# Substitutions in a nanobody against fructose-6-phosphate aldolase

The target was fructose-6-phosphate aldolase from Bacteroidota, possibly a single domain of it: MYILKIKGNGKIPDHFQIRDEGFTLIAYFKSGNHATALKKCNLTDYETEFVHLISKIPYNEIIPLNFKK

The starting nanobody, numbered sequentially rather than by an antibody scheme, was: QVQLQESGGGLVQPGGSLRLSCAASGFTLSDYVNSWVRQAPGEGREWVSSITGSDGRSYYDDSVKGRFTIARDNVKNTLYLLMDSLKSDDTAVYYCTTLYYDEYSGDPYDVWGQGTQVTVSS

All structures and binding outcomes described here were computed, and none was measured.

## D110L

In the binder's CDR3, D110 formed a salt bridge with target R19. Replacing it with leucine was predicted to weaken binding greatly. The mutant could not be placed reliably on the target, so its contacts were unknown. The likely cause was the loss of the negative charge that paired with the arginine, and D110 was kept.

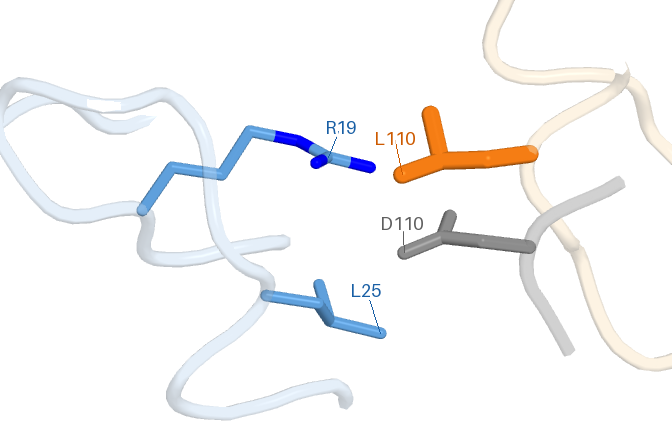
D110L beside target R19 and L25, with the old side chain in gray, the new one in orange and target residues in blue. Here and below, any dashes link polar atoms that lie close in one sampled model; some don't hold up in repeat predictions, and the text doesn't count them.

## S50I

S50, in CDR2, only grazed target F23 and I62. For S50I, the model expected binding to hold about level. The isoleucine rested against both residues, and binder D31 gained contacts with target N9 and K11, while binder W47 lost target Y2. The added hydrophobic contact apparently brought no net benefit, and the parent sequence stayed as it was.

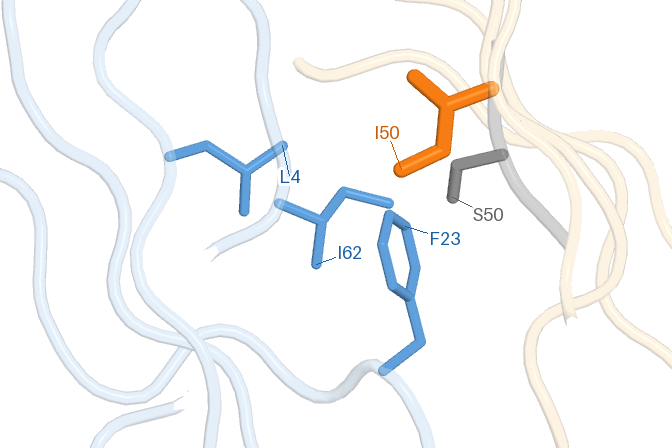
S50I with target L4, F23 and I62.

## S54D

S54, also in CDR2, had no lasting contact with the target. With S54D applied, predicted binding was enhanced. The aspartate found no steady partner either, although binder D31 gained a backbone hydrogen bond to target N9 and leaned on target K11. Those same contacts had appeared with S50I to no advantage, so they did not readily explain the gain. This mutant became the parent sequence.

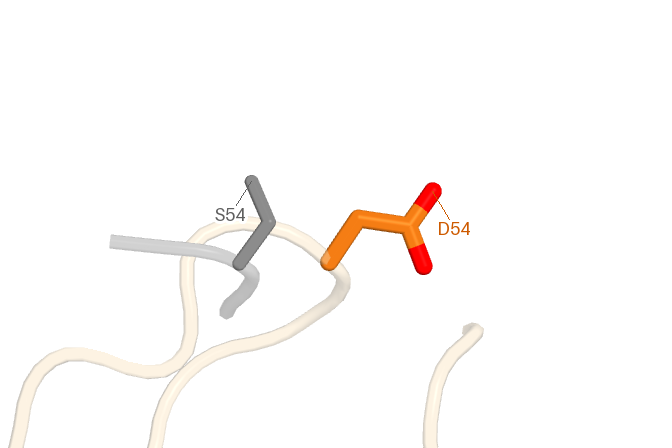
S54D, with no target residue near enough to be drawn.

## V33Y

V33, in CDR1, lay against target I6. The V33Y mutant was predicted to gain affinity for the target. Tyrosine reached target L4, I6 and N60 and hydrogen-bonded to the N60 backbone. Elsewhere, binder Y32 met target I12, binder R45 bonded to the backbone of target G22, binder W47 traded target Y2 for I62, and binder D55 let go of target N60.

The ring probably covered a hydrophobic patch that valine was too small to span, while also presenting a polar tip to the backbone. V33Y was carried forward, making the parent sequence S54D+V33Y.

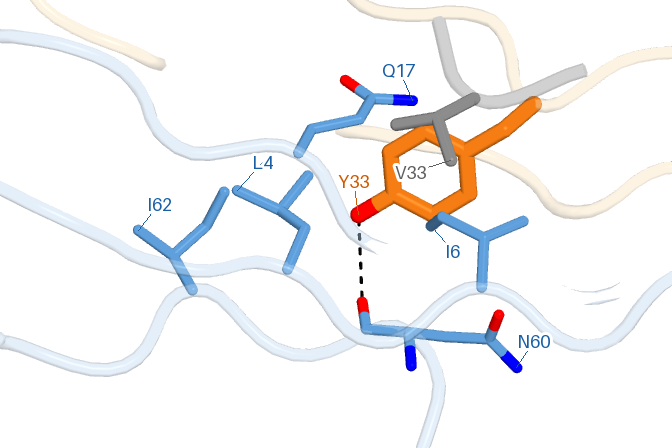
V33Y among target L4, I6, Q17, N60 and I62.

## Y59S

The binder's Y59, in CDR2, rested on target N60 and E61. Judged against the parent sequence, the Y59S mutant's modelled hold on the target was looser. Serine only brushed target N60, and binder Y33 lost both its packing and its hydrogen bond there. Binder S30 replaced D54 as a hydrogen-bond partner of target N9. The large ring at position 59 may have both covered the target loop and steadied binder Y33, and it was retained.

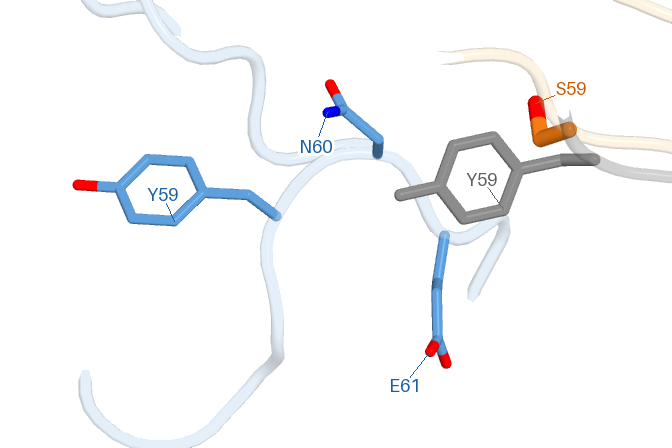
Binder substitution Y59S beside the target's own Y59, N60 and E61.

## S35E

S35, in CDR1, sat against target F23. The prediction was that S35E weakened binding severely. No dependable bound arrangement emerged. Since binder V37 and W47 also gathered around target F23, a longer, charged side chain was probably hard to accommodate in such hydrophobic surroundings. The substitution was dropped.

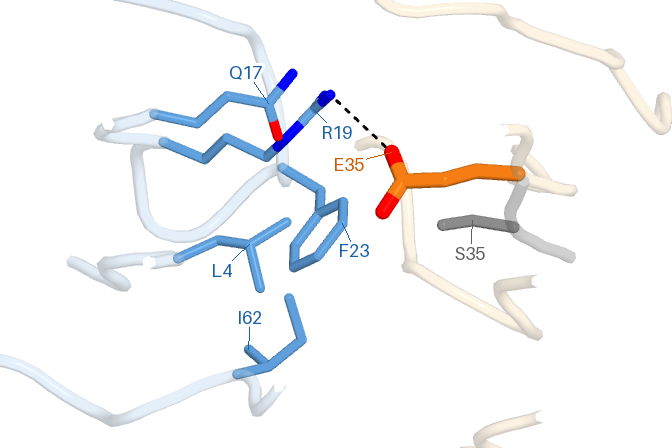
S35E with target L4, Q17, R19, F23 and I62.

## D110W

Here tryptophan replaced the CDR3 aspartate that paired with target R19. For D110W, the model expected binding to fall steeply, and it offered no trustworthy placement of the mutant. An aromatic ring can stack against arginine, but that seemed no replacement for a salt bridge at this site. The parent sequence kept D110.

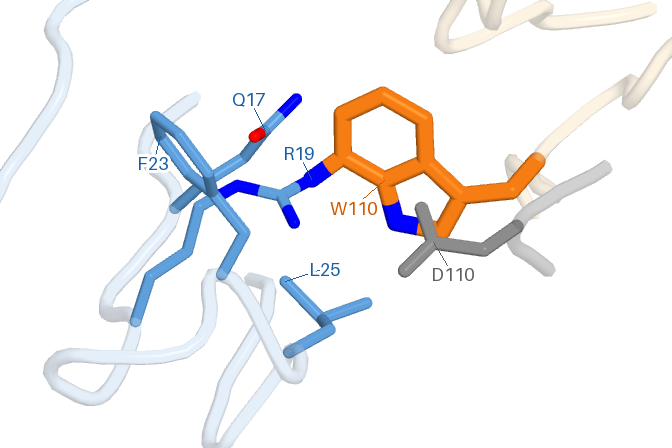
D110W near target Q17, R19, F23 and L25.

## Y101N

Y101, in CDR3, lay over target I12 and P13. With Y101N applied, computed binding was roughly maintained. Asparagine still touched target I12, gave up P13 and formed a hydrogen bond to the backbone of target K11. The new polar contact plausibly offset the lost ring surface. With no clear gain, the substitution was not carried forward.

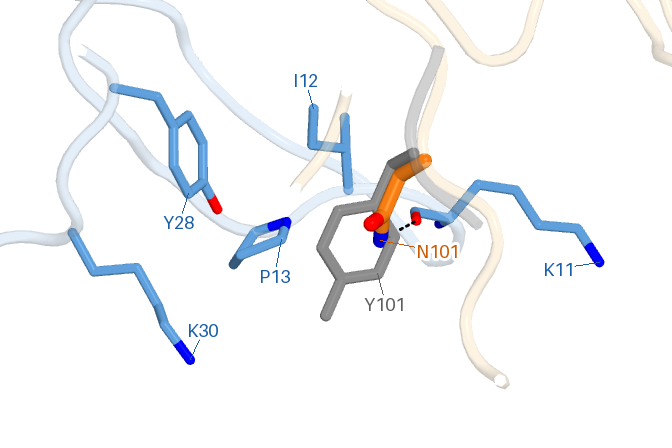
Y101N with target K11, I12, P13, Y28 and K30.

## Y33L

Binder Y33 spanned target L4, I6 and N60 and bonded to the N60 backbone. The Y33L mutant was predicted to lose much of its affinity. Leucine made only glancing contact with target L4 and I62. The binder gained some contacts through W47 and Y59, but lost others from R45 to target G22, D54 to target N9 and T97 to target F23. Hydrophobicity without tyrosine's reach appeared insufficient, and Y33 stayed.

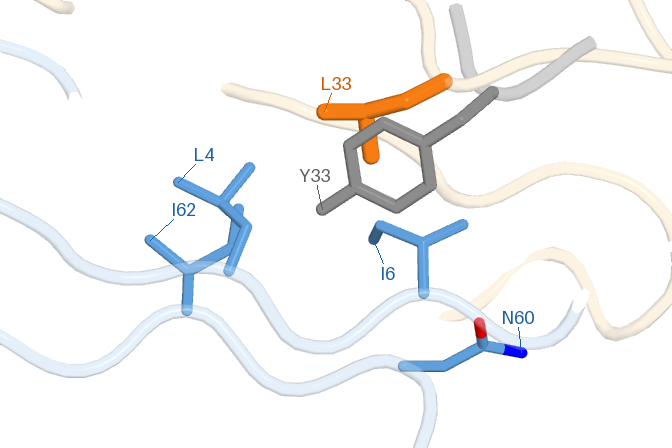
Y33L beside target L4, I6, N60 and I62.

## Y33Q

Glutamine next replaced the same tyrosine, which covered target L4, I6 and N60. Compared with the parent sequence, the Y33Q mutant had a weaker predicted grip. Glutamine hydrogen-bonded to target Q17 instead, and the binder shifted. Its Y101 and P108 picked up target K11 and I12, while its Y32, R45 and T97 each lost a contact. A flexible polar side chain probably could not replace the ring on the hydrophobic patch. The parent sequence was unchanged.

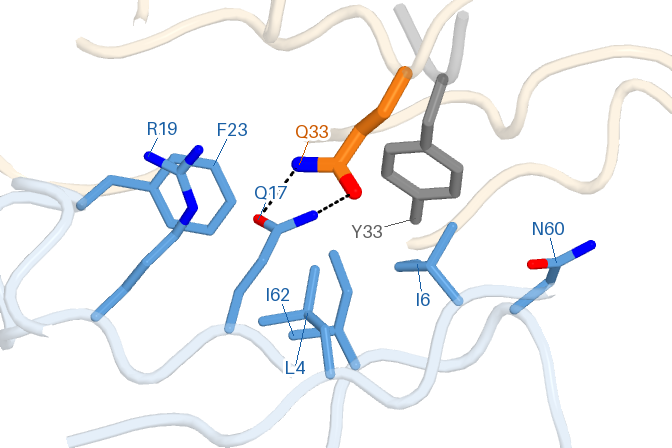
Y33Q among target L4, I6, Q17, R19, F23, N60 and I62.

## S35Q

This mutant put glutamine in place of the small CDR1 serine touching target F23. S35Q was predicted to weaken binding. Glutamine still contacted F23, but binder T97 lost its own contact with that ring, and binder D54 lost a hydrogen bond to target N9. Crowding was a plausible cause at this position, with charge perhaps accounting for the heavier penalty of S35E. Serine was kept.

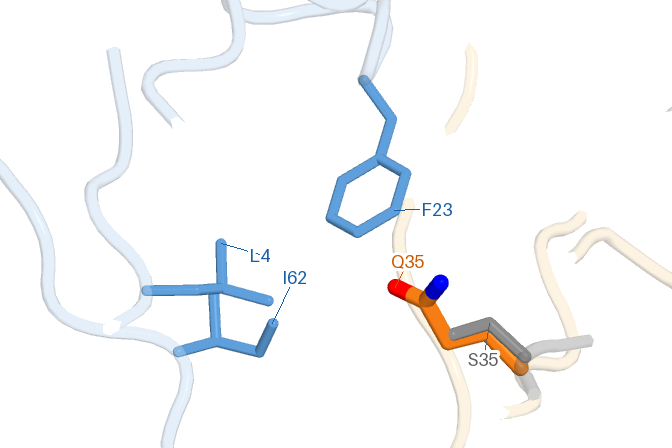
S35Q with target L4, F23 and I62.

## Y59D

Binder Y59, lying along target N60 and E61, was changed to aspartate. For Y59D, the model expected binding to fall. Aspartate scarcely reached target N60, E61 and I62. Binder Y33 again lost its hold on target N60, and binder Y101 lost target P13. Repulsion from target E61 was possible, but neutral serine had fared similarly, which pointed to the missing ring as the shared cause. The substitution was set aside.

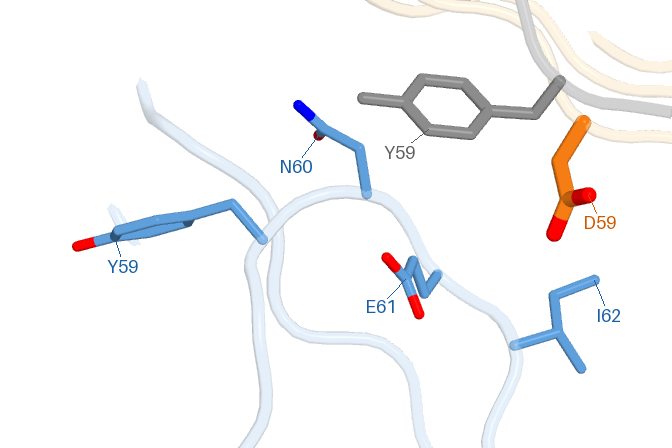
Binder substitution Y59D near target Y59, N60, E61 and I62.

## Y32E

Y32, in CDR1, leaned on target I12. With Y32E applied, modelled binding was sharply reduced. Glutamate hardly touched I12, and no other contact changed. A carboxylate is a poor partner for an aliphatic side chain, although this local change did not fully explain so large an effect. Y32 remained in the parent sequence.

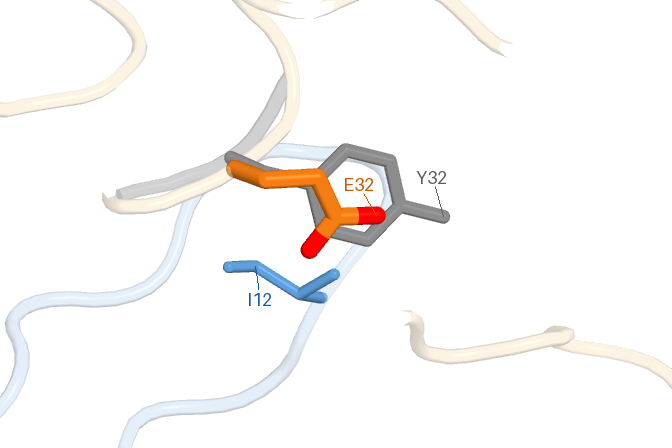
Y32E next to target I12.

## Y101F

This substitution removed only the hydroxyl from the CDR3 tyrosine that lay over target I12 and P13. The Y101F mutant was expected to gain affinity. Phenylalanine kept those contacts and added target H15 and Y28. Without a hydroxyl needing water or a bonding partner, the ring could presumably settle further among these residues. The parent sequence became S54D+V33Y+Y101F.

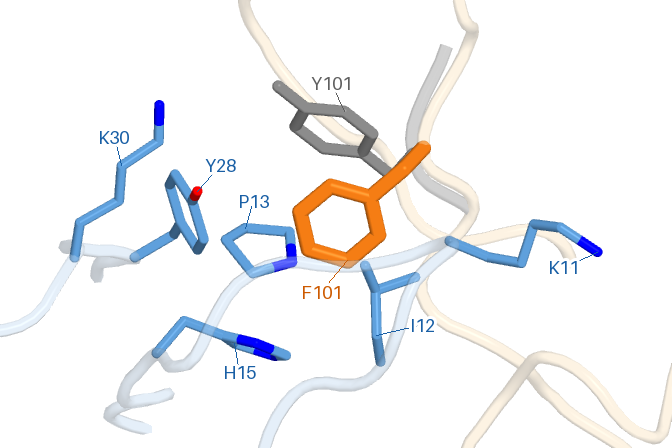
Y101F among target K11, I12, P13, H15, Y28 and K30.

## D110L in the F101 background

D110 still formed its salt bridge with target R19 when leucine was tried in the new parent sequence. Judged against that parent, the mutant's computed hold was far looser. Leucine merely skimmed target L25, binder S35 and T97 came away from target F23, and binder D54 lost its bond to target N9. The charge pair therefore seemed to help seat other parts of the interface, and it was kept.

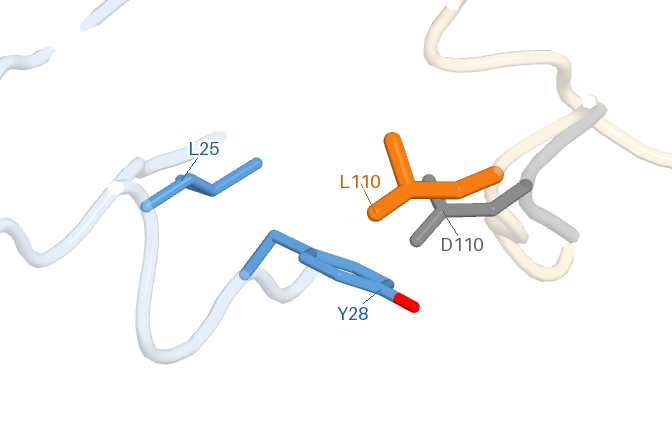
D110L with target L25 and Y28, the old binder superimposed on the new pose.

## Y33I

Isoleucine replaced binder Y33, which touched target L4, I6 and N60 and bonded to the N60 backbone. The prediction was that Y33I weakened binding greatly. Like the original valine, isoleucine reached only target I6. Binder D55 and Y59 formed hydrogen bonds to target N60, while binder T97 lost target F23. A short, branched side chain apparently could not bridge the patch, and the new bonds did not compensate. Y33 was retained.

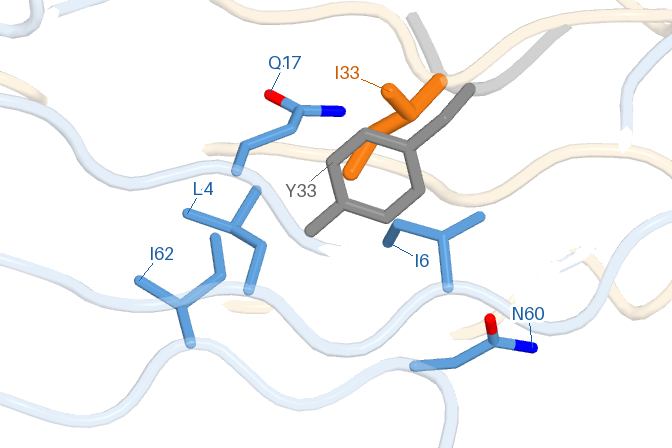
Y33I with target L4, I6, Q17, N60 and I62.

## Y33Q in the F101 background

Glutamine was tried again in place of the tyrosine spanning target L4, I6 and N60. For this mutant, the model expected binding to fall sharply. This time glutamine preserved the hydrogen bond to the target N60 backbone, but the packing was gone. That suggested the bond alone was not enough and that much of tyrosine's value lay in its ring. The parent sequence stood.

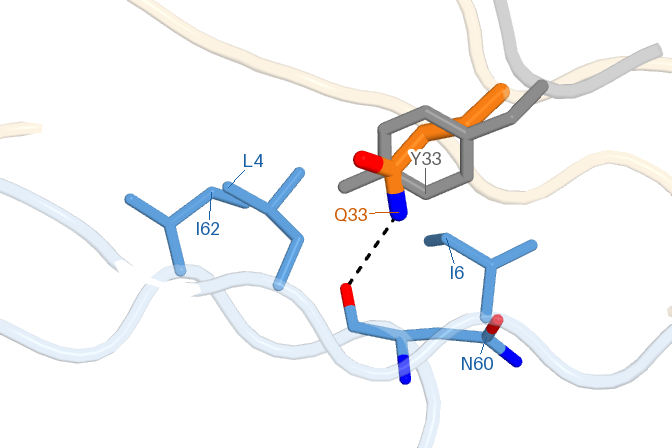
Y33Q beside target L4, I6, N60 and I62.

## L99Y

L99, in CDR3, rested against target Q17. With L99Y applied, predicted binding was greatly reduced. Tyrosine contacted target H15 instead, binder F101 lost target Y28, and binder D54 lost its bond to target N9. The bulkier ring may have intruded on the space used by binder F101, which also touched target H15. Leucine was kept.

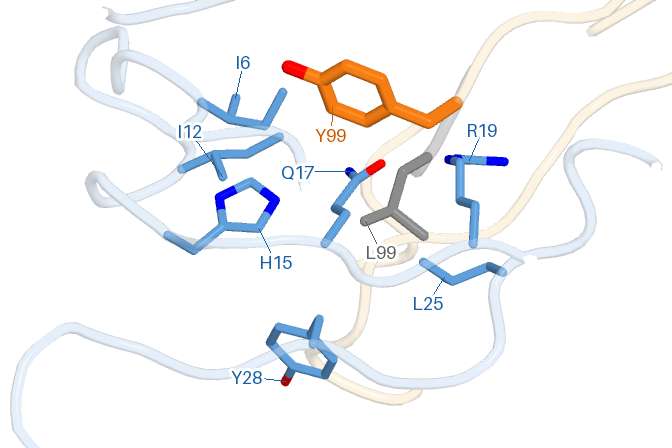
L99Y among target I6, I12, H15, Q17, R19, L25 and Y28.

## The final sequence

The best design overall was S54D+V33Y+Y101F. It was predicted to bind far better than the starting nanobody, although confidence in its modelled interface was only moderate.

Its sequence was: QVQLQESGGGLVQPGGSLRLSCAASGFTLSDYYNSWVRQAPGEGREWVSSITGDDGRSYYDDSVKGRFTIARDNVKNTLYLLMDSLKSDDTAVYYCTTLYFDEYSGDPYDVWGQGTQVTVSS

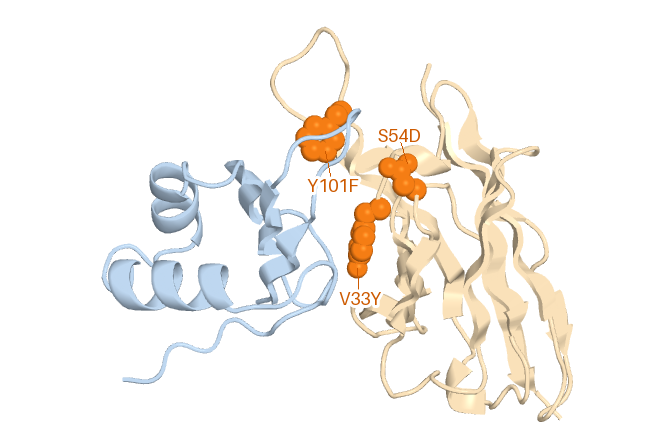
The whole final complex, with the target in pale blue, the binder in pale orange and the side chains that differ from the start as orange spheres.

## What this target wanted from a binder

The predictions favored aromatic side chains at particular binder positions. Y33 covered target L4 and I6 while bonding to the N60 backbone, and Y59 lay along target N60 and E61. Y32 and F101 both met target I12, with F101 extending to target P13, H15 and Y28. Position 101 tolerated asparagine but did best with phenylalanine.

They also favored aspartate at binder position 110, opposite target R19, and at position 54, which bonded to target N9 in the final model although its initial benefit was unexplained. Target F23 was best surrounded by a small S35 together with binder V37, W47, T97 and W112. Extra hydrophobic bulk at binder position 50 made little difference.

The changes to avoid in the binder, according to the predictions, were hydrophobic replacements for D110, aliphatic residues or glutamine at 33, short polar residues at 59, glutamate at 32, longer polar or charged side chains at 35, and tyrosine in place of L99.